The target is a STAS/SEC14 domain-containing protein from Betaproteobacteria.

Target sequence: MSYTMLWEPKGVYKHFAGFLSFQEYARSQEEVLGDSRVDDIRYVINDLLDIEGYAVAPEQAEYAAAFNRASALSNPRIRIAYVTNDKRLALLVKVVGALSAYELRVFPSLAEARSWACEGSSA

Starting minibinder: DIDEKDVEDIVKILEALEPFFEDEEGSEEAIRKLEAVAEELKEELDEAESEGDEEYAIILRVVIKALERILRRLRAQ

All structures and outcomes here are computed rather than measured, with each effect judged by comparing predicted interfaces.

## Mutant 1: L14F and F20Y

Together, L14F and F20Y are predicted to be damaging, and the starting design remains the incumbent, the best so far. On binder helix 1, Leu14 rests against target Val95, while Phe20 lies across target Glu62, Ala66, Arg69 and Leu99. The mutant cannot be placed reliably on the target. Both replacements add bulk, so crowding is plausible, but neither can be blamed alone.

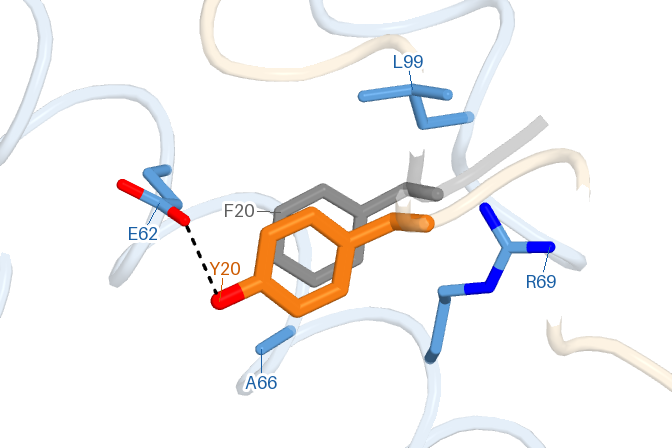
F20Y beside target Glu62, Ala66, Arg69 and Leu99, with the old side chain gray, the new one orange and target residues blue. These views use one predicted model apiece and draw its polar contacts as dashes; the text counts only contacts that most of the models share.

## Mutant 2: I10E and E25M

The mutant carrying I10E and E25M comes out ahead in the prediction and becomes the incumbent. In helix 1, Ile10 touches target Leu91, whereas Glu10 forms a salt bridge with target Arg88. At the helix's far end, Glu25 has no stable partner, but Met25 reaches target Arg69 and Leu99. The charge pair, the added nonpolar contact or both could account for the gain.

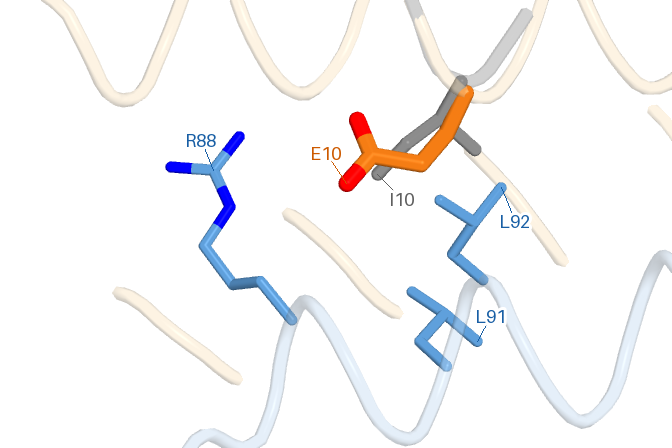
I10E with target Arg88, Leu91 and Leu92.

## Mutant 3: I2W and K33Q

With I2W and K33Q, computed binding goes down, so neither is kept. In the binder's opening loop, Trp2 leans on target Arg88, which Ile2 only grazes. On helix 2, Gln33 touches target Ala98 but lacks the hydrogen bond from Lys33 to the backbone of target Ser100. Binder Leu17 also leaves target Val96. These losses may outweigh the new packing.

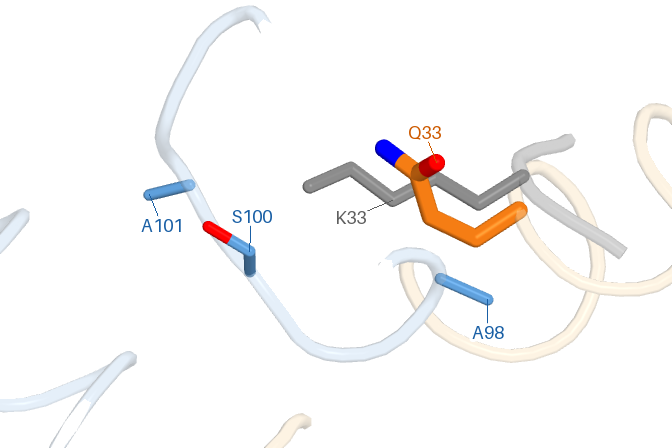
K33Q with target Ala98, Ser100 and Ala101.

## Mutant 4: F21E and A30M

The predicted effect of F21E with A30M is positive, and both are carried forward. Like Phe21, Glu21 on helix 1 contacts target Leu99, but it adds a salt bridge to target Arg69. Met30 on helix 2 reaches the same leucine, where Ala30 has no lasting contact. Neighbouring binder residues adjust too: Leu17 trades target Leu99 for Ala61, Glu18 meets target Leu99, and Phe20 gains a backbone hydrogen bond with target Arg69. Glutamate may suit this spot because its stem can pack while its tip pairs with a charge, although its share of the gain is unknown.

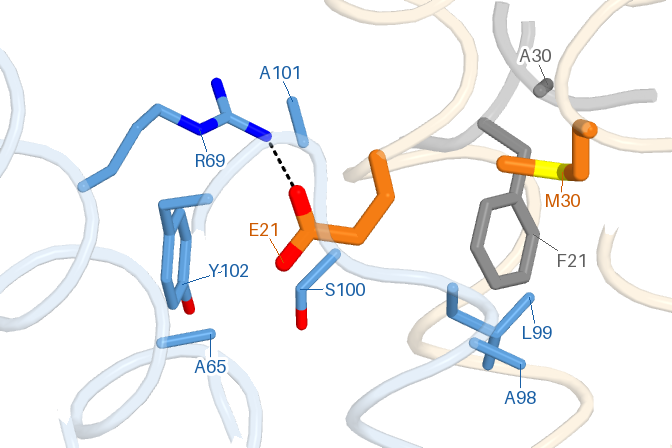
F21E and A30M with target Ala65, Arg69 and Ala98 through Tyr102.

## Mutant 5: L14D and E21L

Combining L14D with E21L is predicted to be severely damaging, and the incumbent stands. No dependable complex emerges, so only the old contacts offer clues. Binder Asp14 would put a charge against nonpolar target Val95, and binder Leu21 cannot keep the salt bridge to target Arg69. Either could be costly.

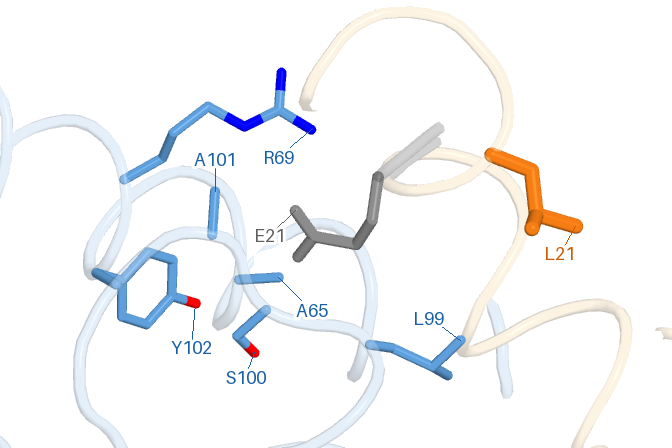
E21L overlaid on the incumbent's pose, with target Ala65, Arg69 and Leu99 through Tyr102.

## Mutant 6: P19A

The single replacement P19A is predicted to be advantageous and is retained. Neither Pro19 nor Ala19 of the binder touches the target consistently, so contacts do not explain the result. Proline lacks the backbone NH used in helical hydrogen bonds, and alanine may steady helix 1 right beside its interface residues Phe20 and Glu21.

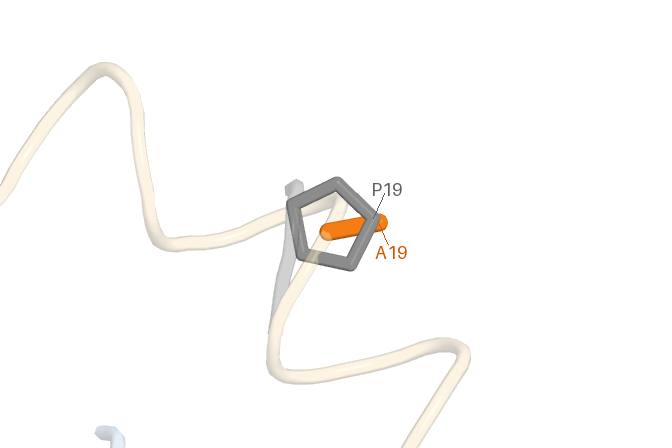
P19A, with no target residue near enough to draw.

## Mutant 7: D1S and K33R

Computed binding goes up with D1S and K33R, making this the incumbent. The binder's first residue has no regular target partner in either form. Lys33 and Arg33 on helix 2 both touch target Ala98 and hydrogen-bond to the backbone of target Ser100, but arginine also bonds to the Ala98 backbone. Its broad guanidinium group may suit the carbonyls exposed where the target helix ends, though D1S could contribute. The gain comes despite binder Leu34 leaving target Ala98 and binder Leu67 leaving target Val95.

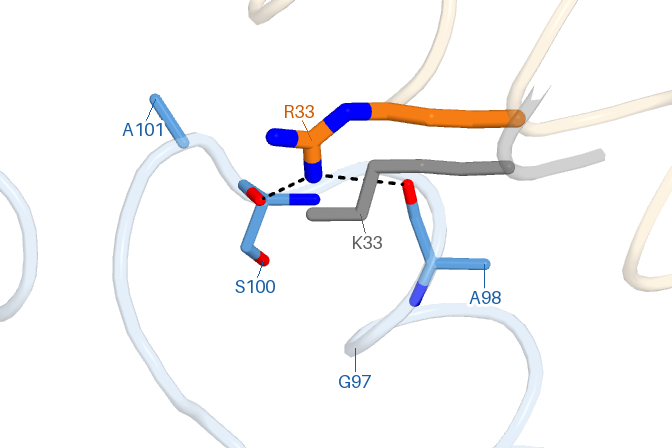
K33R with target Gly97, Ala98, Ser100 and Ala101.

## Mutant 8: D9E and M25I

D9E paired with M25I comes out ahead in the prediction, and both helix 1 replacements stay. Asp9 has no persistent contact, while the longer Glu9 just brushes target Val56, Ala57 and Pro58. Ile25 sits against target Ser100 and Ala101, as Met25 does by this stage, and binder Glu24 stops packing against target Arg69. These small shifts offer no clear explanation.

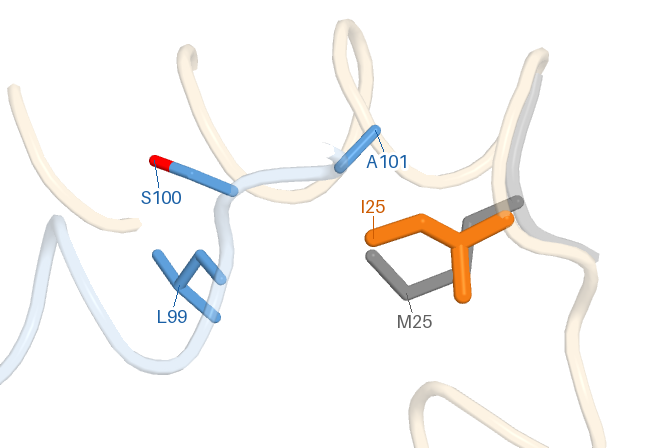
M25I with target Leu99, Ser100 and Ala101.

## Mutant 9: E9T and R33L

For E9T with R33L, the predicted effect is strongly negative, and the pair is dropped. The binder's placement becomes uncertain. Its Glu9 has only glancing contacts to lose, whereas a leucine side chain cannot reproduce the hydrogen bonds from its Arg33 to the target backbone at Ala98 and Ser100. R33L is therefore the likelier cause, though it is not tested alone.

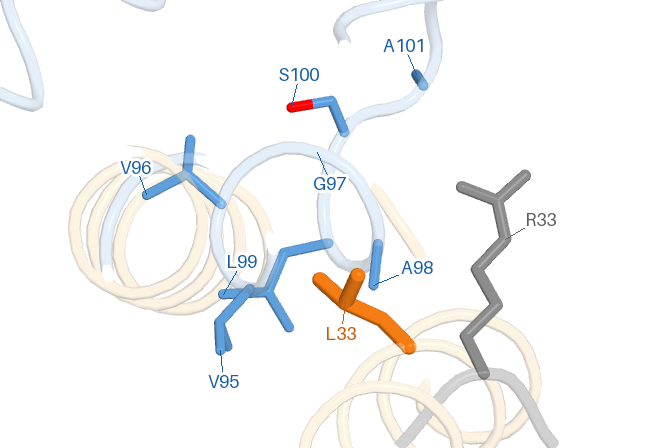
R33L superimposed on the incumbent's pose, with target Val95 through Ala101.

## Mutant 10: K12E

On its own, K12E falls far behind in the prediction and is discarded. Lys12 on helix 1 merely skims target Pro58, yet the mutant has no trustworthy binding mode, which that faint contact cannot explain. One possibility is electrostatic: reversing the charge on an already acidic helix could destabilize it or repel target Glu62.

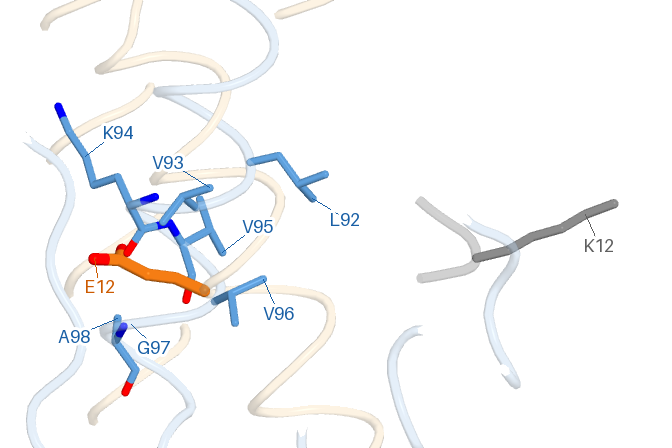
K12E laid onto the incumbent's pose, with target Leu92 through Ala98.

## Mutant 11: K12E and L71I

When K12E is accompanied by L71I, computed binding again goes down sharply, leaving the incumbent unchanged. Leu71 on helix 3 makes no sustained target contact, and the mutant's position is unresolved. Since K12E alone suffices for a large loss, all this shows about L71I is that it offers no rescue.

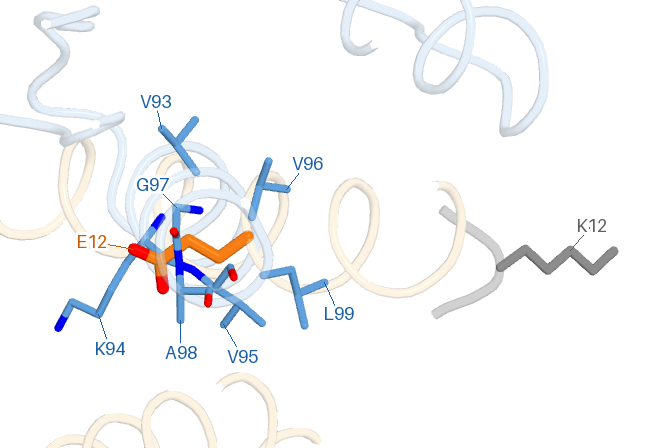
K12E overlaid on the incumbent's pose, with target Val93 through Leu99.

## Mutant 12: E10M and I25M

E10M and I25M are predicted to be damaging as a pair and are not adopted. Binder Met10 lies against target Leu91 and Leu92, whereas Glu10 combines the Leu92 contact with a salt bridge to target Arg88. Binder Met25 touches target Leu99 in place of Ser100 and Ala101. Among other shifts, binder Glu24 gains a salt bridge to target Arg69, while binder Asp6 loses its backbone hydrogen bond with target Arg88. Weaker anchoring around Arg88 is a reasonable but unproven explanation.

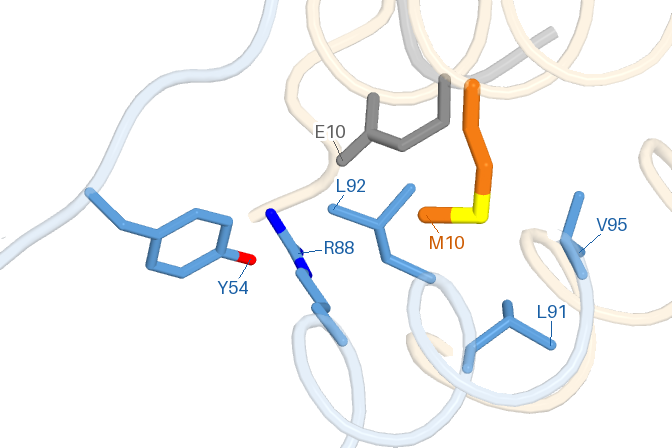
E10M with target Tyr54, Arg88, Leu91, Leu92 and Val95.

## Mutant 13: F20T and V63A

The prediction puts F20T with V63A far behind the incumbent, which stays. Binder Phe20 covers target Ala65, Ala66 and Arg69 and makes a backbone hydrogen bond with that arginine, which Thr20 scarcely reaches. On helix 3, Ala63 keeps only a trace of Val63's contact with target Leu91. Binder Asp6, Glu10 and Ile13 lose contacts as well. Shrinking both side chains probably leaves separate parts of the interface underfilled.

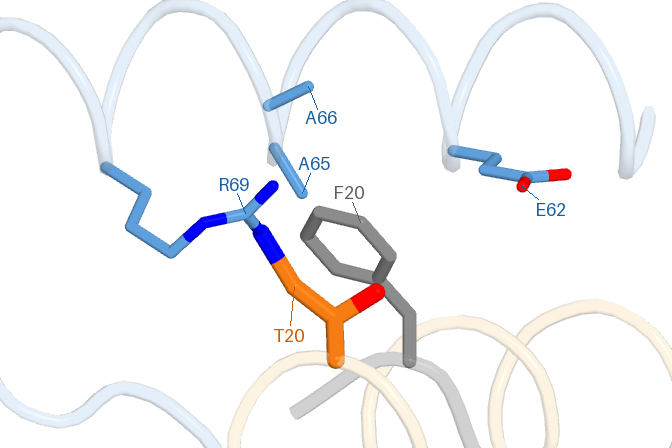
F20T with target Glu62, Ala65, Ala66 and Arg69.

## Mutant 14: L67M

L67M has a negative predicted effect and is set aside. On helix 3, Met67 presses against target Val95, which Leu67 hardly reaches. Binder Lys12 and Ile13 gain contacts with target Pro58 and Ala57, respectively, but binder Leu14 loses target Leu92. The longer, more flexible methionine may disturb nearby packing, so added contacts need not mean a better fit.

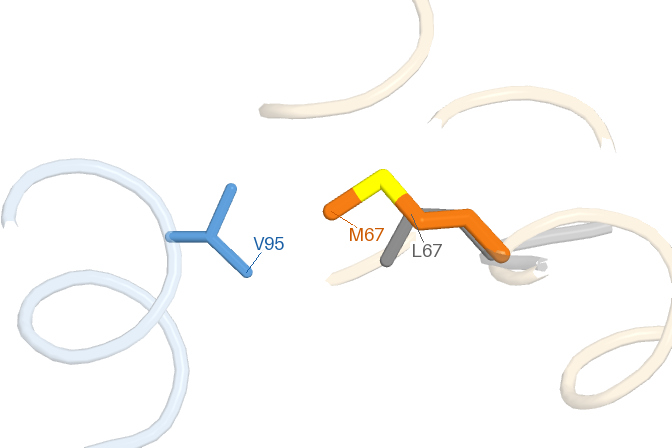
L67M with target Val95.

## Mutant 15: K12D and R33T

Computed binding goes down steeply with K12D and R33T, and neither is retained. No reliable arrangement of the complex is found. Binder Asp12 repeats the charge reversal of K12E, while Thr33 is probably too short to reach the target backbone at Ala98 and Ser100. Their effects cannot be separated.

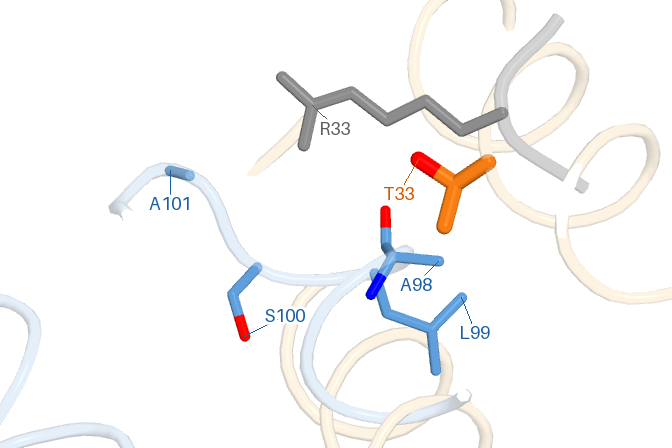
R33T laid onto the incumbent's pose, with target Ala98 through Ala101.

## Mutant 16: V7G and R33K

V7G plus R33K is predicted to be highly damaging, so the incumbent holds. The mutant's docking is too uncertain to read contacts from. Binder Val7 only grazes target Arg88, but glycine could loosen helix 1. Lysine may give up some of Arg33's bonding to the target backbone, yet earlier designs dock with Lys33, which suggests a role for V7G or the combination.

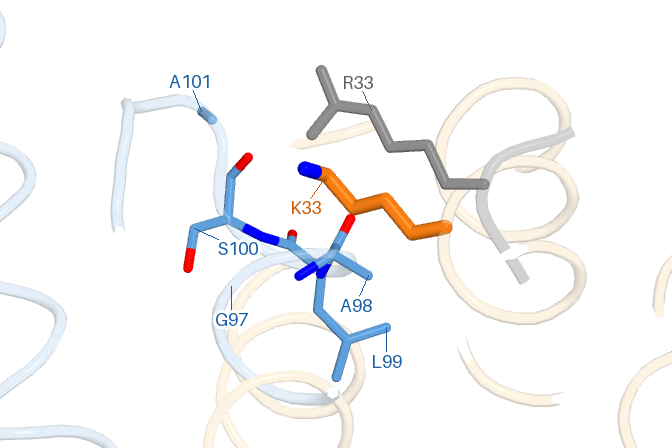
R33K superimposed on the incumbent's pose, with target Gly97 through Ala101.

## Mutant 17: L34P and E44S

The helix 2 replacements L34P and E44S come out far behind in the prediction and are not kept. Leu34 nestles against target Leu99, whereas Pro34 makes only marginal contact and may distort the helix. Ser44 loses Glu44's salt bridge to target Lys94. Binder Glu21 also disengages from target Leu99, Ser100 and Tyr102, and new packing by binder Leu67 and Ile70 apparently does not compensate.

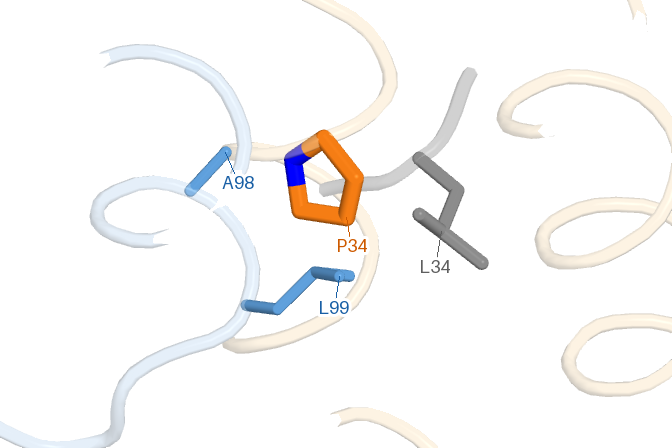
L34P with target Ala98 and Leu99.

## The resulting design

The overall best is mutant 8, which carries D1S, D9E, I10E, P19A, F21E, E25I, A30M and K33R relative to the start. It comes out far ahead of the starting design in the prediction, with a confidently modelled interface.

Final sequence: SIDEKDVEEEVKILEALEAFEEDEIGSEEMIRRLEAVAEELKEELDEAESEGDEEYAIILRVVIKALERILRRLRAQ

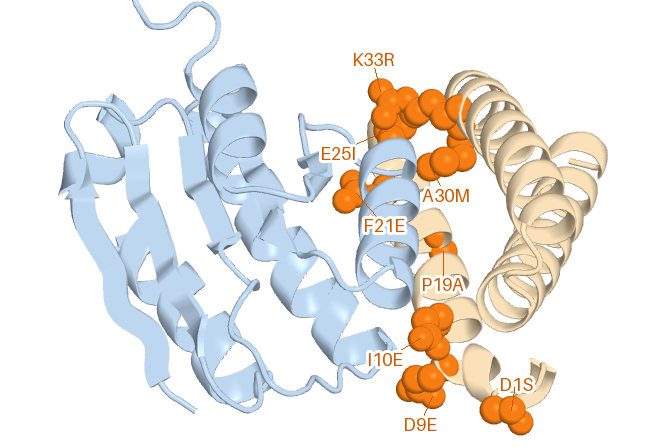
The whole final complex, with the target pale blue, the binder pale orange and side chains that differ from the start as orange spheres.

## What the target wants from a binder

The predictions favor a well-filled nonpolar centre. Binder Leu14 meets target Leu92 and Val95, binder Met30 and Leu34 cover target Leu99, and binder Leu41, Tyr56, Leu60 and Val63 surround target Leu91. Along helix 1, Ile13, Leu17 and the aromatic Phe20 follow the target surface from Val56 to Arg69.

Around that centre, they favor acidic side chains facing the target's basic ones: binder Glu10 with Arg88, Glu21 with Arg69, Glu40 and Glu44 with Lys94, and Asp53 with Lys87. Binder position 33 appears best served by arginine, a long hydrogen-bond donor that reaches the target backbone at Ala98 and Ser100. These preferences rest on modelled contacts and paired replacements. Single replacements give more direct support for binder Lys12 over glutamate, Ala19 over proline and Leu67 over methionine, although the favored residues have little or no target contact.

The predictions argue against acidic residues at binder positions 12 and 14, shrinking positions 20 and 63 together, and giving up the salt bridges or the backbone hydrogen bonds from position 33. They also suggest keeping proline and glycine out of the helical stretches that carry the interface.